The starting design is an antibody Fv directed at an ATP-dependent DNA ligase from Robinsoniella, or possibly a single domain of it. It sits mainly over the acidic C-terminal stretch of the target sequence. All structures, and all gains, losses and neutral effects described here, are computational estimates rather than measurements.

Target: MANEEYIVTGYIYKVRNIYSLVLGRYRNGRLLYKGHITLGVSAGVIKTLVPTGRNPFSILPKGNENAIWVAHQVCTVEYIPNTKGAMRQPVFKGMRLDVYPEEVEE

Starting design: VH: EVKLVESGGGLGQPGGSLRLSCATSGFEFGNYIMNWARQPPGKALEWLGFIMSKLYDSTTEYSASVKGRFTISRDNSQGILYLQMNTLRAEDSATYYCARQKGRALAYWGQGTSVTVSS VL: DVLMTQTPLSLPVSLGDQASISCRFSQSLLLSGGIIYVEWYLQKSGQSPKLLIYKTSNRASGVPDRFSGSGSGTDFTLKISRVEAEDLGVYYCFQKLKDSATFGGGTKLEIK

This is the structural model for those sequences.
């Protein structure tokens, strides 16, 4: 299992208090889209997020048309790494108050 | 090419002030966290502080050794990082470096500028 | 600081030797759910520091594969599999926290 830091950039409401967080990381000053995380995300976490209304990605990533964009925060995700560096079976492990979003680099 | 060039070093007096500059080129300066570090002659590197990007309100943090005496600022339009050094002490004698942060790493460093504070 | 210890302070070697440098943190720095990353720098005589390893184990661009970083929790290691003359100098481990950062005391890699 790997534990890694990701930027929370937004969320997507699914149904019945099920939410996905929209993840990002910086690469050389650019914010890159890193997919979604749903497992472990509570409505309580969503209530702490502050909407901004602004898509932070240069191109709207597919599957995020209904995203609610938020002030950036950092979270920890646990997952099974593959050889391509993608997250397999990711689980939200909590928000990080001890890391600035711009310090989260690929 | 990322380039960082420190200047403004020289001889200072105890209790006096100096202002160091770090001229940058080859990147979008305002988007990066910038750091200052120093190295007294023959001694280890010492981190001094950082200033966040303009996107995050240019918040600063300092090491305990310089907090209250040194101030980091930035001119994002000119791409210049500053270190204002007040209330100089002999132990501030060192080579001073600016560095651009990537993630948490200090990935790019200038060549340094020397400060000597007379005793 | 008292929170980080780099060892050894001096590491005399012959060319071709394997070298190993350690950086340790106090357990009190482990935050709940926190991840400690260590960076490694080489400073050659008369030069600025250069980044070797970031996020504990990733080589920076242009760094030879004889350099490897490893560790987790509070214990971190830099290894050089076969020391070459260009590797001589002072090595520093580094950790950045939200509101502070620390360099290790340095390790001078030098010829016996």
């Amino acid at each position: 299992m790997a534990n890694e830091e990701y930027i929370v950039t937004g969320y997507i409401y699914k149904v019945r208090n099920i939410y996905s967080l929209v993840l990002g990381r910086y690469r050389n000053g650019r914010l890159l889209y890193k997919g979604h995380i749903t497992l472990g995300v509570s409505a309580g976490v969503i209530k702490t997020l502050v909407p901004t209304g602004r898509n932070p990605f240069s191109i709207l990533p597919k599957g995020n048309e209904n995203a609610i964009w938020v002030a950036h925060q950092v979270c920890t995700v646990e997952y099974i790494p593959n050889t391509k560096g993608a997250m397999r079976q990711p689980v939200f492990k909590g928000m990080r108050l001890d890391v600035y979003p711009e310090e989260v680099e690929e | 090419e990322v380039k960082l060039v420190e200047s403004g070093g020289g001889l200072g007096q105890p209790g006096g002030s100096l202002r160091l500059s770090c001229a940058t080129s080859g990147f979008e300066f305002g988007n990066y966290i910038m750091n200052w570090a120093r190295q007294p002659p023959g001694k280890a590197l010492e981190w001094l502080g950082f200033i966040m990007s303009k996107l995050y309100d240019s918040t600063t943090e300092y090491s305990a050794s310089v907090k209250g005496r040194f101030t980091i600022s930035r001119d994002n339009s000119q791409g210049i990082l500053y270190l204002q050094m007040n209330t100089l002490r002999a132990e501030d004698s060192a080579t001073y470096y600016c560095a651009r942060q990537k993630g948490r790493a200090l990935a790019y460093w200038g060549q340094g500028t020397s400060v000597t504070v007379s005793s | 600081d008292v929170l980080m210890t780099q060892t050894p302070l001096s590491l005399p070697v012959s060319l071709g030797d394997q070298a190993s440098i350690s950086c340790r943190f106090s357990q009190s720095l482990l935050l709940s759910g926190g991840i400690i990353y260590v960076e490694w720098y080489l400073q050659k005589s008369g030069q600025s520091p250069k980044l070797l390893i970031y996020k504990t184990s990733n080589r920076a661009s242009g760094v030879p594969d004889r350099f490897s970083g490893s560790g987790s929790g509070t214990d971190f290691t830099l290894k050089i599999s076969r020391v070459e003359a260009e590797d001589l100098g002072v090595y520093y481990c580094f950790q950045k926290l939200k509101d502070s950062a620390t360099f290790g005391g340095g390790t001078k890699l030098e010829i016996k």

Numbering is sequential along each chain, and binder residues are marked heavy or light. Target Glu102 and Glu103 lie in a short helix. Heavy Ser53 hydrogen-bonds to the first, while the second takes a hydrogen bond from heavy Gln101 and a salt bridge from light Lys96. In the preceding loop, target Tyr100 meets heavy Phe50 and Met52 and light Lys98 and Asp99. Light Lys55 and heavy Arg104 pair with target Glu4 and Glu5, respectively, in a strand, and heavy Tyr32 rests on the loop at target Asn28 and Gly29.

Each variant is compared with the parent, the best design up to that point.

## Light 96 and 98

For the light Lys96→Leu + Lys98→Ile variant, the interface is predicted to bind far worse. In the parent, these CDR-L3 lysines supply the salt bridge to target Glu103, a hydrogen bond to the target Leu97 backbone and packing against target Asp98 and Tyr100. The variant finds no reliable placement, plausibly because hydrocarbon side chains offer neither charge nor hydrogen bonds to this acidic surface. The starting design remains the parent.

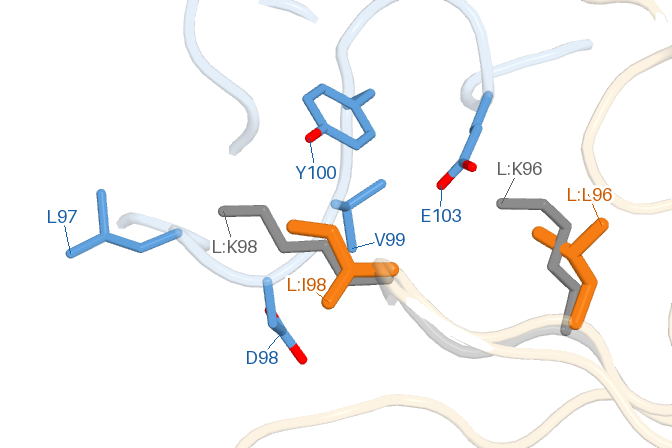
Light Lys96→Leu + Lys98→Ile near target Leu97, Asp98, Tyr100 and Glu103, with old side chains gray, new ones orange and target residues blue. Only one of the repeated predictions is pictured each time, with dashes for its possible hydrogen bonds; the text counts only contacts that most of the models share.

## Heavy 101 and light 35

Predicted binding after heavy Gln101→Tyr + light Ile35→Tyr deteriorates. The hydrogen bond from heavy 101 to target Glu103 and the packing of light 35 on target Asn3 and Glu4 give way to glancing contacts. Heavy Arg100 gains a salt bridge to target Glu105, but heavy Arg104 loses its own to target Glu5. The bulky rings appear to shift the binder, and neither is kept.

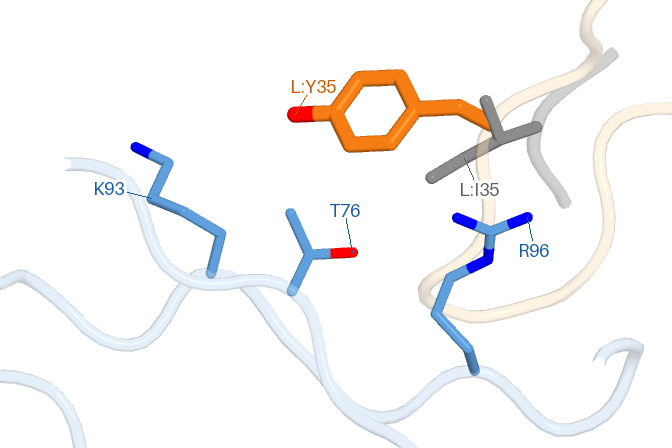
Light Ile35→Tyr near target Thr76, Lys93 and Arg96, with the old binder laid onto the new pose.

## Light 55 and 96

The likely effect of light Lys55→Arg + Lys96→Ile is that binding gets much weaker. No dependable pose remains in place of the one with salt bridges to target Glu4 and Glu103. Arginine preserves the charge in CDR-L2, so suspicion falls on the lost charge at light 96, though neither edit is isolated. Both are dropped.

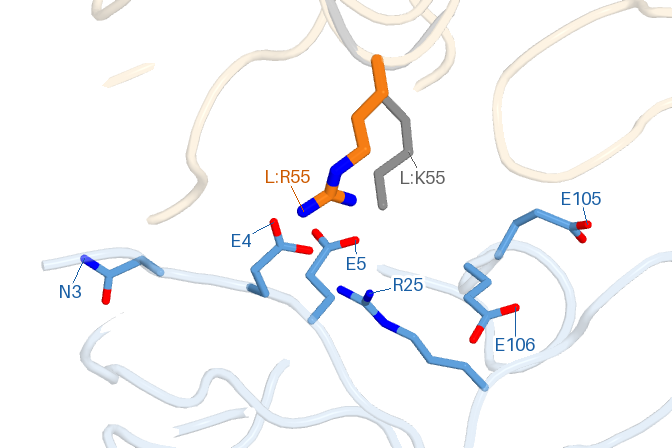
Light Lys55→Arg near target Glu4, Arg25 and Glu105, with the variant laid onto the parent's pose.

## Light 31 and 37

Carrying light Leu31→Ile + Tyr37→Phe, the binder is expected to attach about as firmly as before. In CDR-L1, isoleucine lies against target Asp98 as leucine does, and either ring only skims target Glu5. Light Gly33 gains a backbone hydrogen bond to target Thr76, while light Asp99 loses its bond to target Tyr100. These conservative edits seem tolerated, but the parent stays.

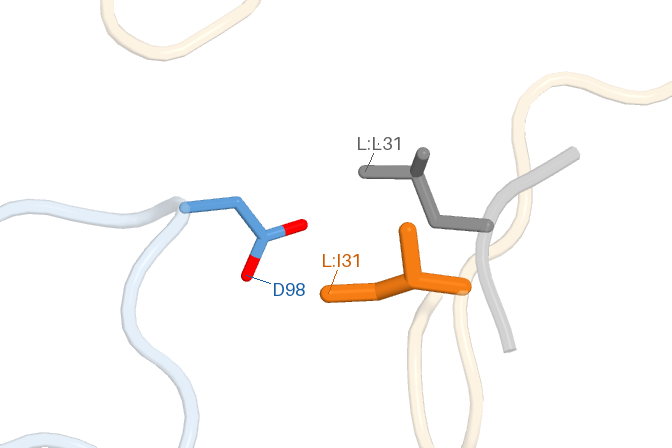
Light Leu31→Ile beside target Asp98.

## Heavy 53 and light 96

For the heavy Ser53→Gly + light Lys96→Asn variant, the modelled interface binds far worse, and the binder has no well-defined position. Glycine lacks the hydroxyl that bonds to target Glu102, and asparagine is shorter than lysine and cannot form a salt bridge with target Glu103. Weakening the hold on both helix glutamates probably explains the loss. Neither edit is retained.

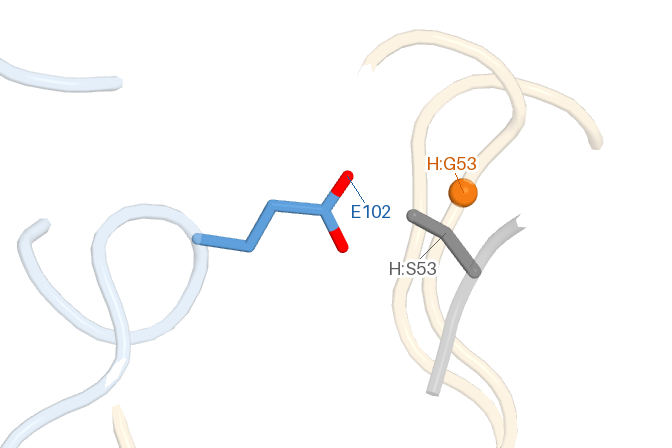
Heavy Ser53→Gly beside target Glu102.

## Heavy 101 and light 55

Computed binding after heavy Gln101→Tyr + light Lys55→Asp deteriorates sharply, with no trustworthy pose. The parent's light Lys55 pairs with target Glu4 and bonds to the target Glu105 backbone, so aspartate would put a negative charge among acids. Repulsion may compound the removal of the glutamine that bonds to target Glu103. The pair is discarded.

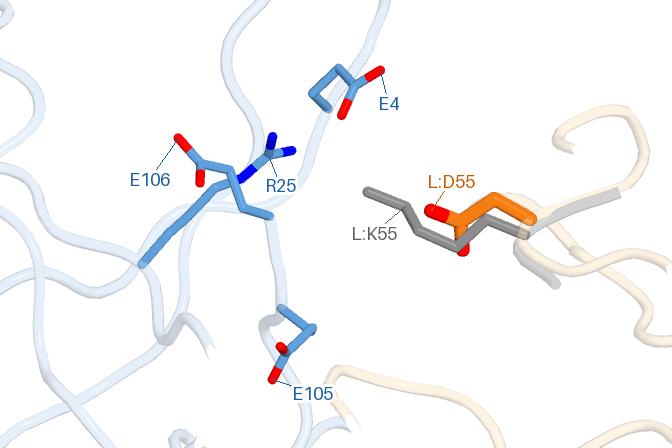
Light Lys55→Asp near target Glu4, Arg25 and Glu105, with the variant laid onto the parent's pose.

## Light 96 and 99

The likely effect of light Lys96→His + Asp99→Val is that binding gets weaker. Histidine still reaches target Glu103, but through a hydrogen bond instead of a salt bridge. Valine gives up the bond to target Tyr100, which heavy Glu61 takes over. The retained link to the glutamate may explain why this loss is milder than those with leucine, isoleucine or asparagine at light 96. The parent is unchanged.

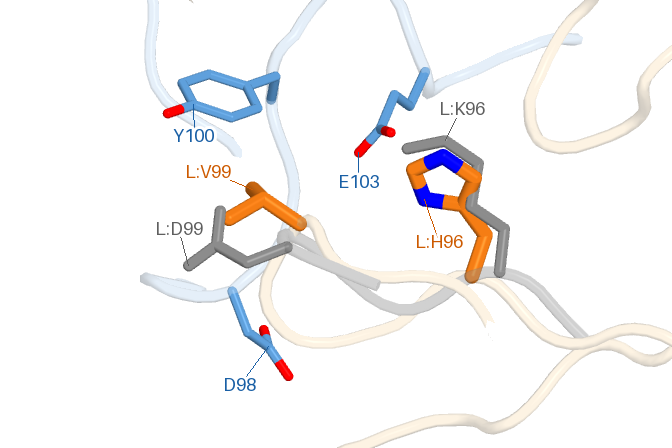
Light Lys96→His + Asp99→Val near target Asp98, Tyr100 and Glu103.

## Heavy 32

Carrying heavy Tyr32→Phe, the binder is predicted to attach more firmly. The CDR-H1 ring still rests on target Asn28 and Gly29, but the hydrogen bond to the Asn28 backbone disappears, as does the contact of light Ile35 with target Asn3. The contacts alone do not explain the gain; the hydroxyl may cost more to strip of water than its bond returns. This variant becomes the parent.

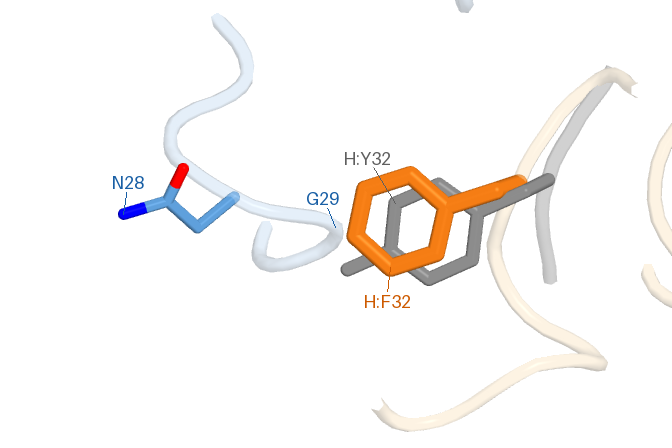
Heavy Tyr32→Phe beside target Asn28 and Gly29.

## Heavy 52 and light 31

For the heavy Met52→Arg + light Leu31→His variant, the interface is computed to bind better. Arginine keeps methionine's packing on target Tyr100 and Glu102 and adds a salt bridge to that glutamate, as its long stem and charged tip allow. Heavy Asn31 and Tyr56 gain hydrogen bonds to the target Gly29 backbone and target Tyr26, respectively. Light 31 has no lasting contact in either this parent or the variant, which points to arginine without isolating it. Both edits are carried forward.

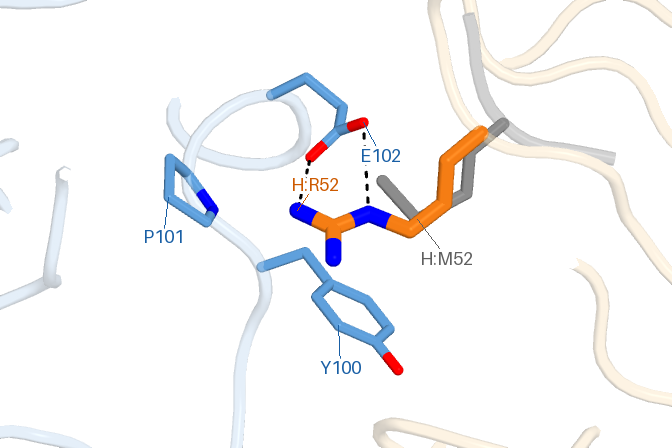
Heavy Met52→Arg near target Tyr100, Pro101 and Glu102.

## Heavy 52 and 100

Predicted binding after heavy Arg52→Met + Arg100→Leu deteriorates greatly. Methionine retains target Tyr100 but loses target Glu102, and heavy Asn31 lets go of target Gly29. In CDR-H3, leucine forfeits only a faint contact with target Asn28. The result fits an important salt bridge at heavy 52, although removing a second positive charge may contribute. Both arginines stay.

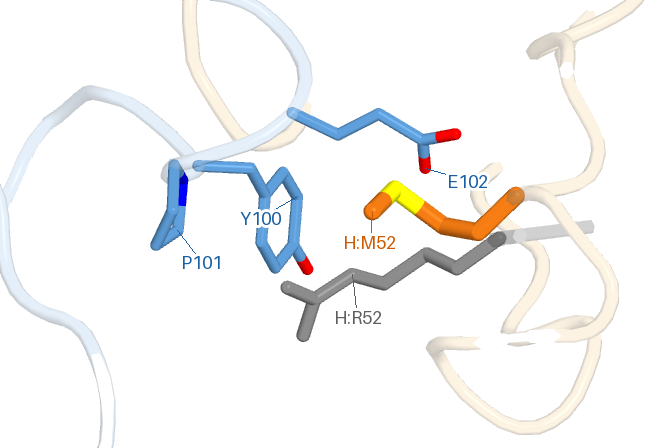
Heavy Arg52→Met near target Tyr100, Pro101 and Glu102.

## Heavy 56 and light 32

The likely effect of heavy Tyr56→Val + light Ser32→Asn is that binding gets weaker. The CDR-H2 tyrosine hydrogen-bonds to target Tyr26 and His72 and lies against target His72, Pro101 and Glu102, whereas valine merely grazes Glu102. Asparagine adds marginal contact with target Arg96 and Asp98, apparently too little to offset the missing ring and hydroxyl. Neither edit is adopted.

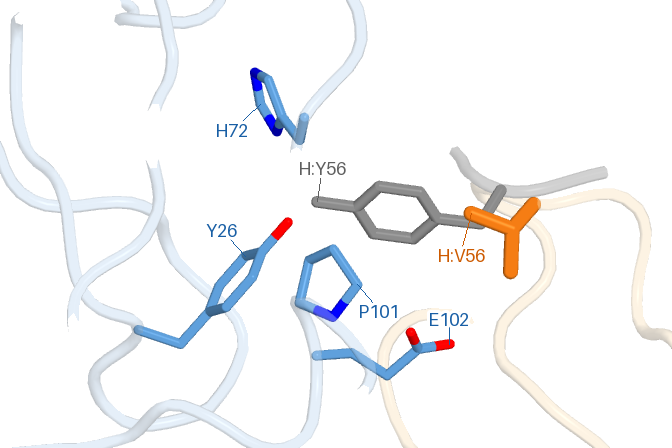
Heavy Tyr56→Val near target Tyr26, His72, Pro101 and Glu102.

## Heavy 57 and light 97

Carrying heavy Asp57→Gly + light Leu97→Ile, the binder is expected to attach more firmly. Isoleucine settles against target Asp98, where leucine has no stable contact, and neighbouring light Lys98 gains a backbone-to-backbone hydrogen bond with the same residue. Heavy 57 stays clear of the target, but glycine removes a negative charge and may let CDR-H2 adjust, since heavy Tyr56 now packs against target Tyr26. Either edit could be responsible, and both enter the parent.

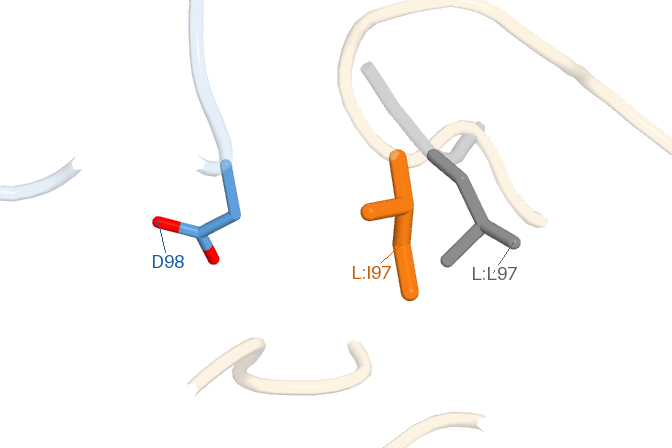
Light Leu97→Ile beside target Asp98.

## Heavy 52 and 55

For the heavy Arg52→Thr + Leu55→Gly variant, the interface is predicted to bind worse. Threonine only brushes target Glu102, giving up the salt bridge and the packing on target Tyr100. Glycine removes weak contacts with target Tyr26, Arg54 and His72. The loss of arginine's reach and charge seems the likelier cause, and the parent stands.

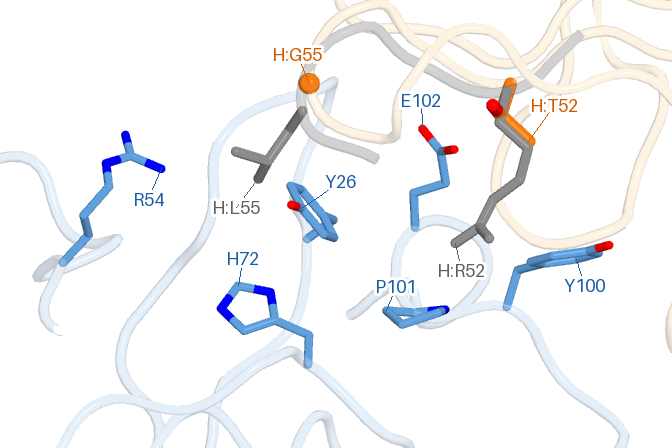
Heavy Arg52→Thr + Leu55→Gly near target Tyr26, Arg54, His72, Tyr100 and Glu102.

## Phenylalanine at heavy 52

Modelled binding after heavy Arg52→Phe deteriorates sharply. The ring lies against target Tyr100 but cannot pair with target Glu102, and the contacts of heavy Ile33 with target Glu103 and heavy Tyr56 with target His72 also lapse. This single edit isolates the position and suggests that packing cannot substitute for the charge. Arginine is kept.

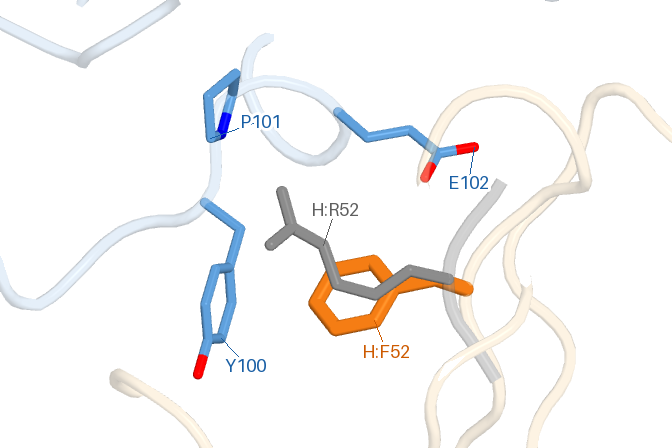
Heavy Arg52→Phe near target Tyr100, Pro101 and Glu102.

## Tryptophan at heavy 52

The likely effect of heavy Arg52→Trp is that binding gets much weaker, and the complex has no credible arrangement. Like methionine, threonine and phenylalanine, tryptophan offers no charge to target Glu102, and its broad ring may also crowd target Tyr100. The edit is dropped.

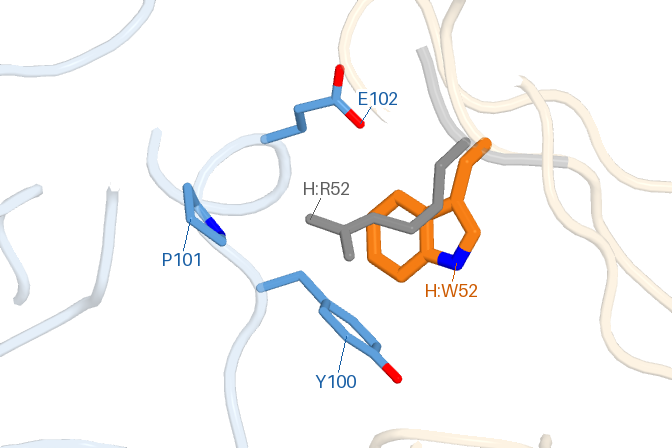
Heavy Arg52→Trp near target Tyr100, Pro101 and Glu102.

## Heavy 32 and 102

Carrying heavy Phe32→Tyr + Lys102→Arg, the binder is predicted to attach less firmly. Tyrosine bonds to the backbone of target Asn28 and Gly29 but no longer packs on Asn28. Arginine turns simple packing on target Glu105 into a salt bridge. Added polar contacts thus do not ensure a gain. The result agrees with the earlier preference for phenylalanine, though arginine's share is unknown, and neither edit is kept.

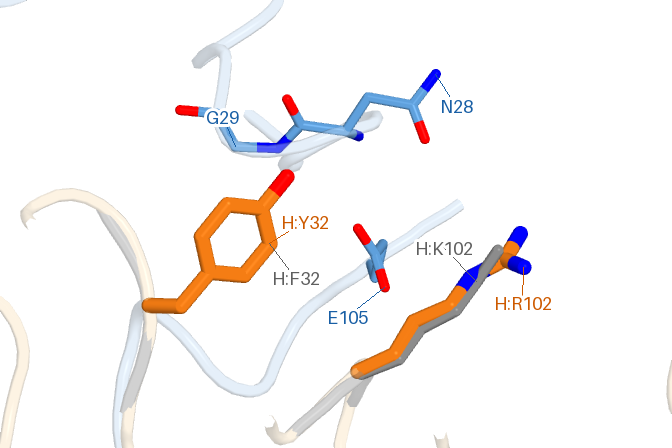
Heavy Phe32→Tyr + Lys102→Arg near target Asn28, Gly29 and Glu105.

## Heavy 55

For the heavy Leu55→Met variant, the computed interface binds about the same. Methionine trades leucine's slight contacts for packing on target Pro56, and heavy Lys102 gains a salt bridge to target Glu105. Both changes may be too peripheral to matter, and leucine stays.

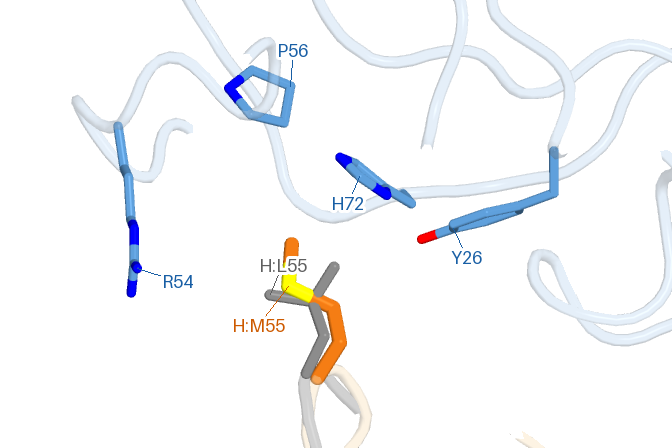
Heavy Leu55→Met near target Tyr26, Arg54, Pro56 and His72.

## Heavy 53 and 55

Predicted binding after heavy Ser53→Thr + Leu55→Ile remains comparable. Threonine preserves serine's backbone and side-chain hydrogen bonds to target Glu102 and adds packing there, while isoleucine just skims target Tyr26. Keeping the hydroxyl probably accounts for the tolerance. The parent is retained.

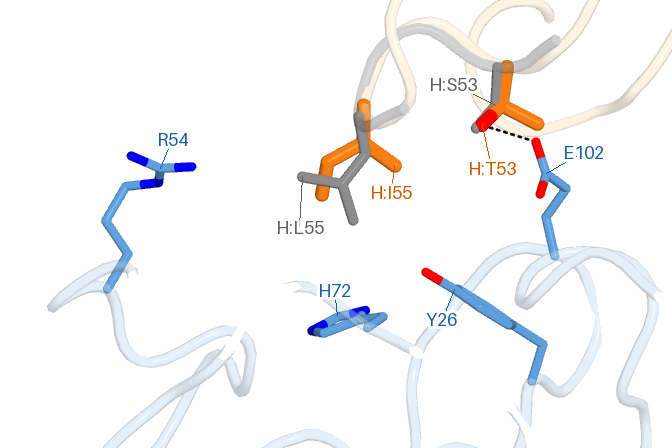
Heavy Ser53→Thr + Leu55→Ile near target Tyr26, Arg54, His72 and Glu102.

## The resulting design

The best design overall carries heavy Tyr32→Phe + Met52→Arg + Asp57→Gly and light Leu31→His + Leu97→Ile. It has a well-defined modelled interface and is predicted to bind far better than the starting design.

Final design: VH: EVKLVESGGGLGQPGGSLRLSCATSGFEFGNFIMNWARQPPGKALEWLGFIRSKLYGSTTEYSASVKGRFTISRDNSQGILYLQMNTLRAEDSATYYCARQKGRALAYWGQGTSVTVSS VL: DVLMTQTPLSLPVSLGDQASISCRFSQSLLHSGGIIYVEWYLQKSGQSPKLLIYKTSNRASGVPDRFSGSGSGTDFTLKISRVEAEDLGVYYCFQKIKDSATFGGGTKLEIK

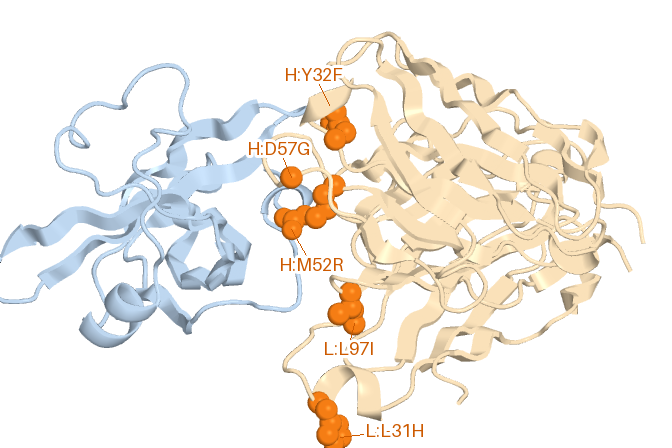
The whole final complex, with the target pale blue, the binder pale orange and side chains that differ from the start as orange spheres.

The predictions favor long, positively charged side chains facing the target's glutamates. The clearest case is heavy Arg52, which spans target Tyr100 and Glu102. Light Lys96 at target Glu103 and light Lys55 at target Glu4 also appear worth keeping, although each is changed only alongside another edit. Around the helix, the favored hydrogen-bonding partners are serine or threonine at heavy 53 and glutamine at heavy 101.

For packing, the predictions favor phenylalanine at heavy 32 against target Asn28 and Gly29, and tyrosine at heavy 56, reaching target Tyr26, His72 and Pro101. Light Ile97 and Lys98 hold the loop at target Asp98, with isoleucine's benefit seen only together with heavy Gly57. Heavy 55 and light 31 tolerate similar hydrophobic residues.

The changes to avoid, on these predictions, are uncharged residues at heavy 52 or light 96, an acid at light 55, tyrosine at heavy 101 and a small side chain at heavy 56. Extra salt bridges to target Glu105 bring no evident predicted gain.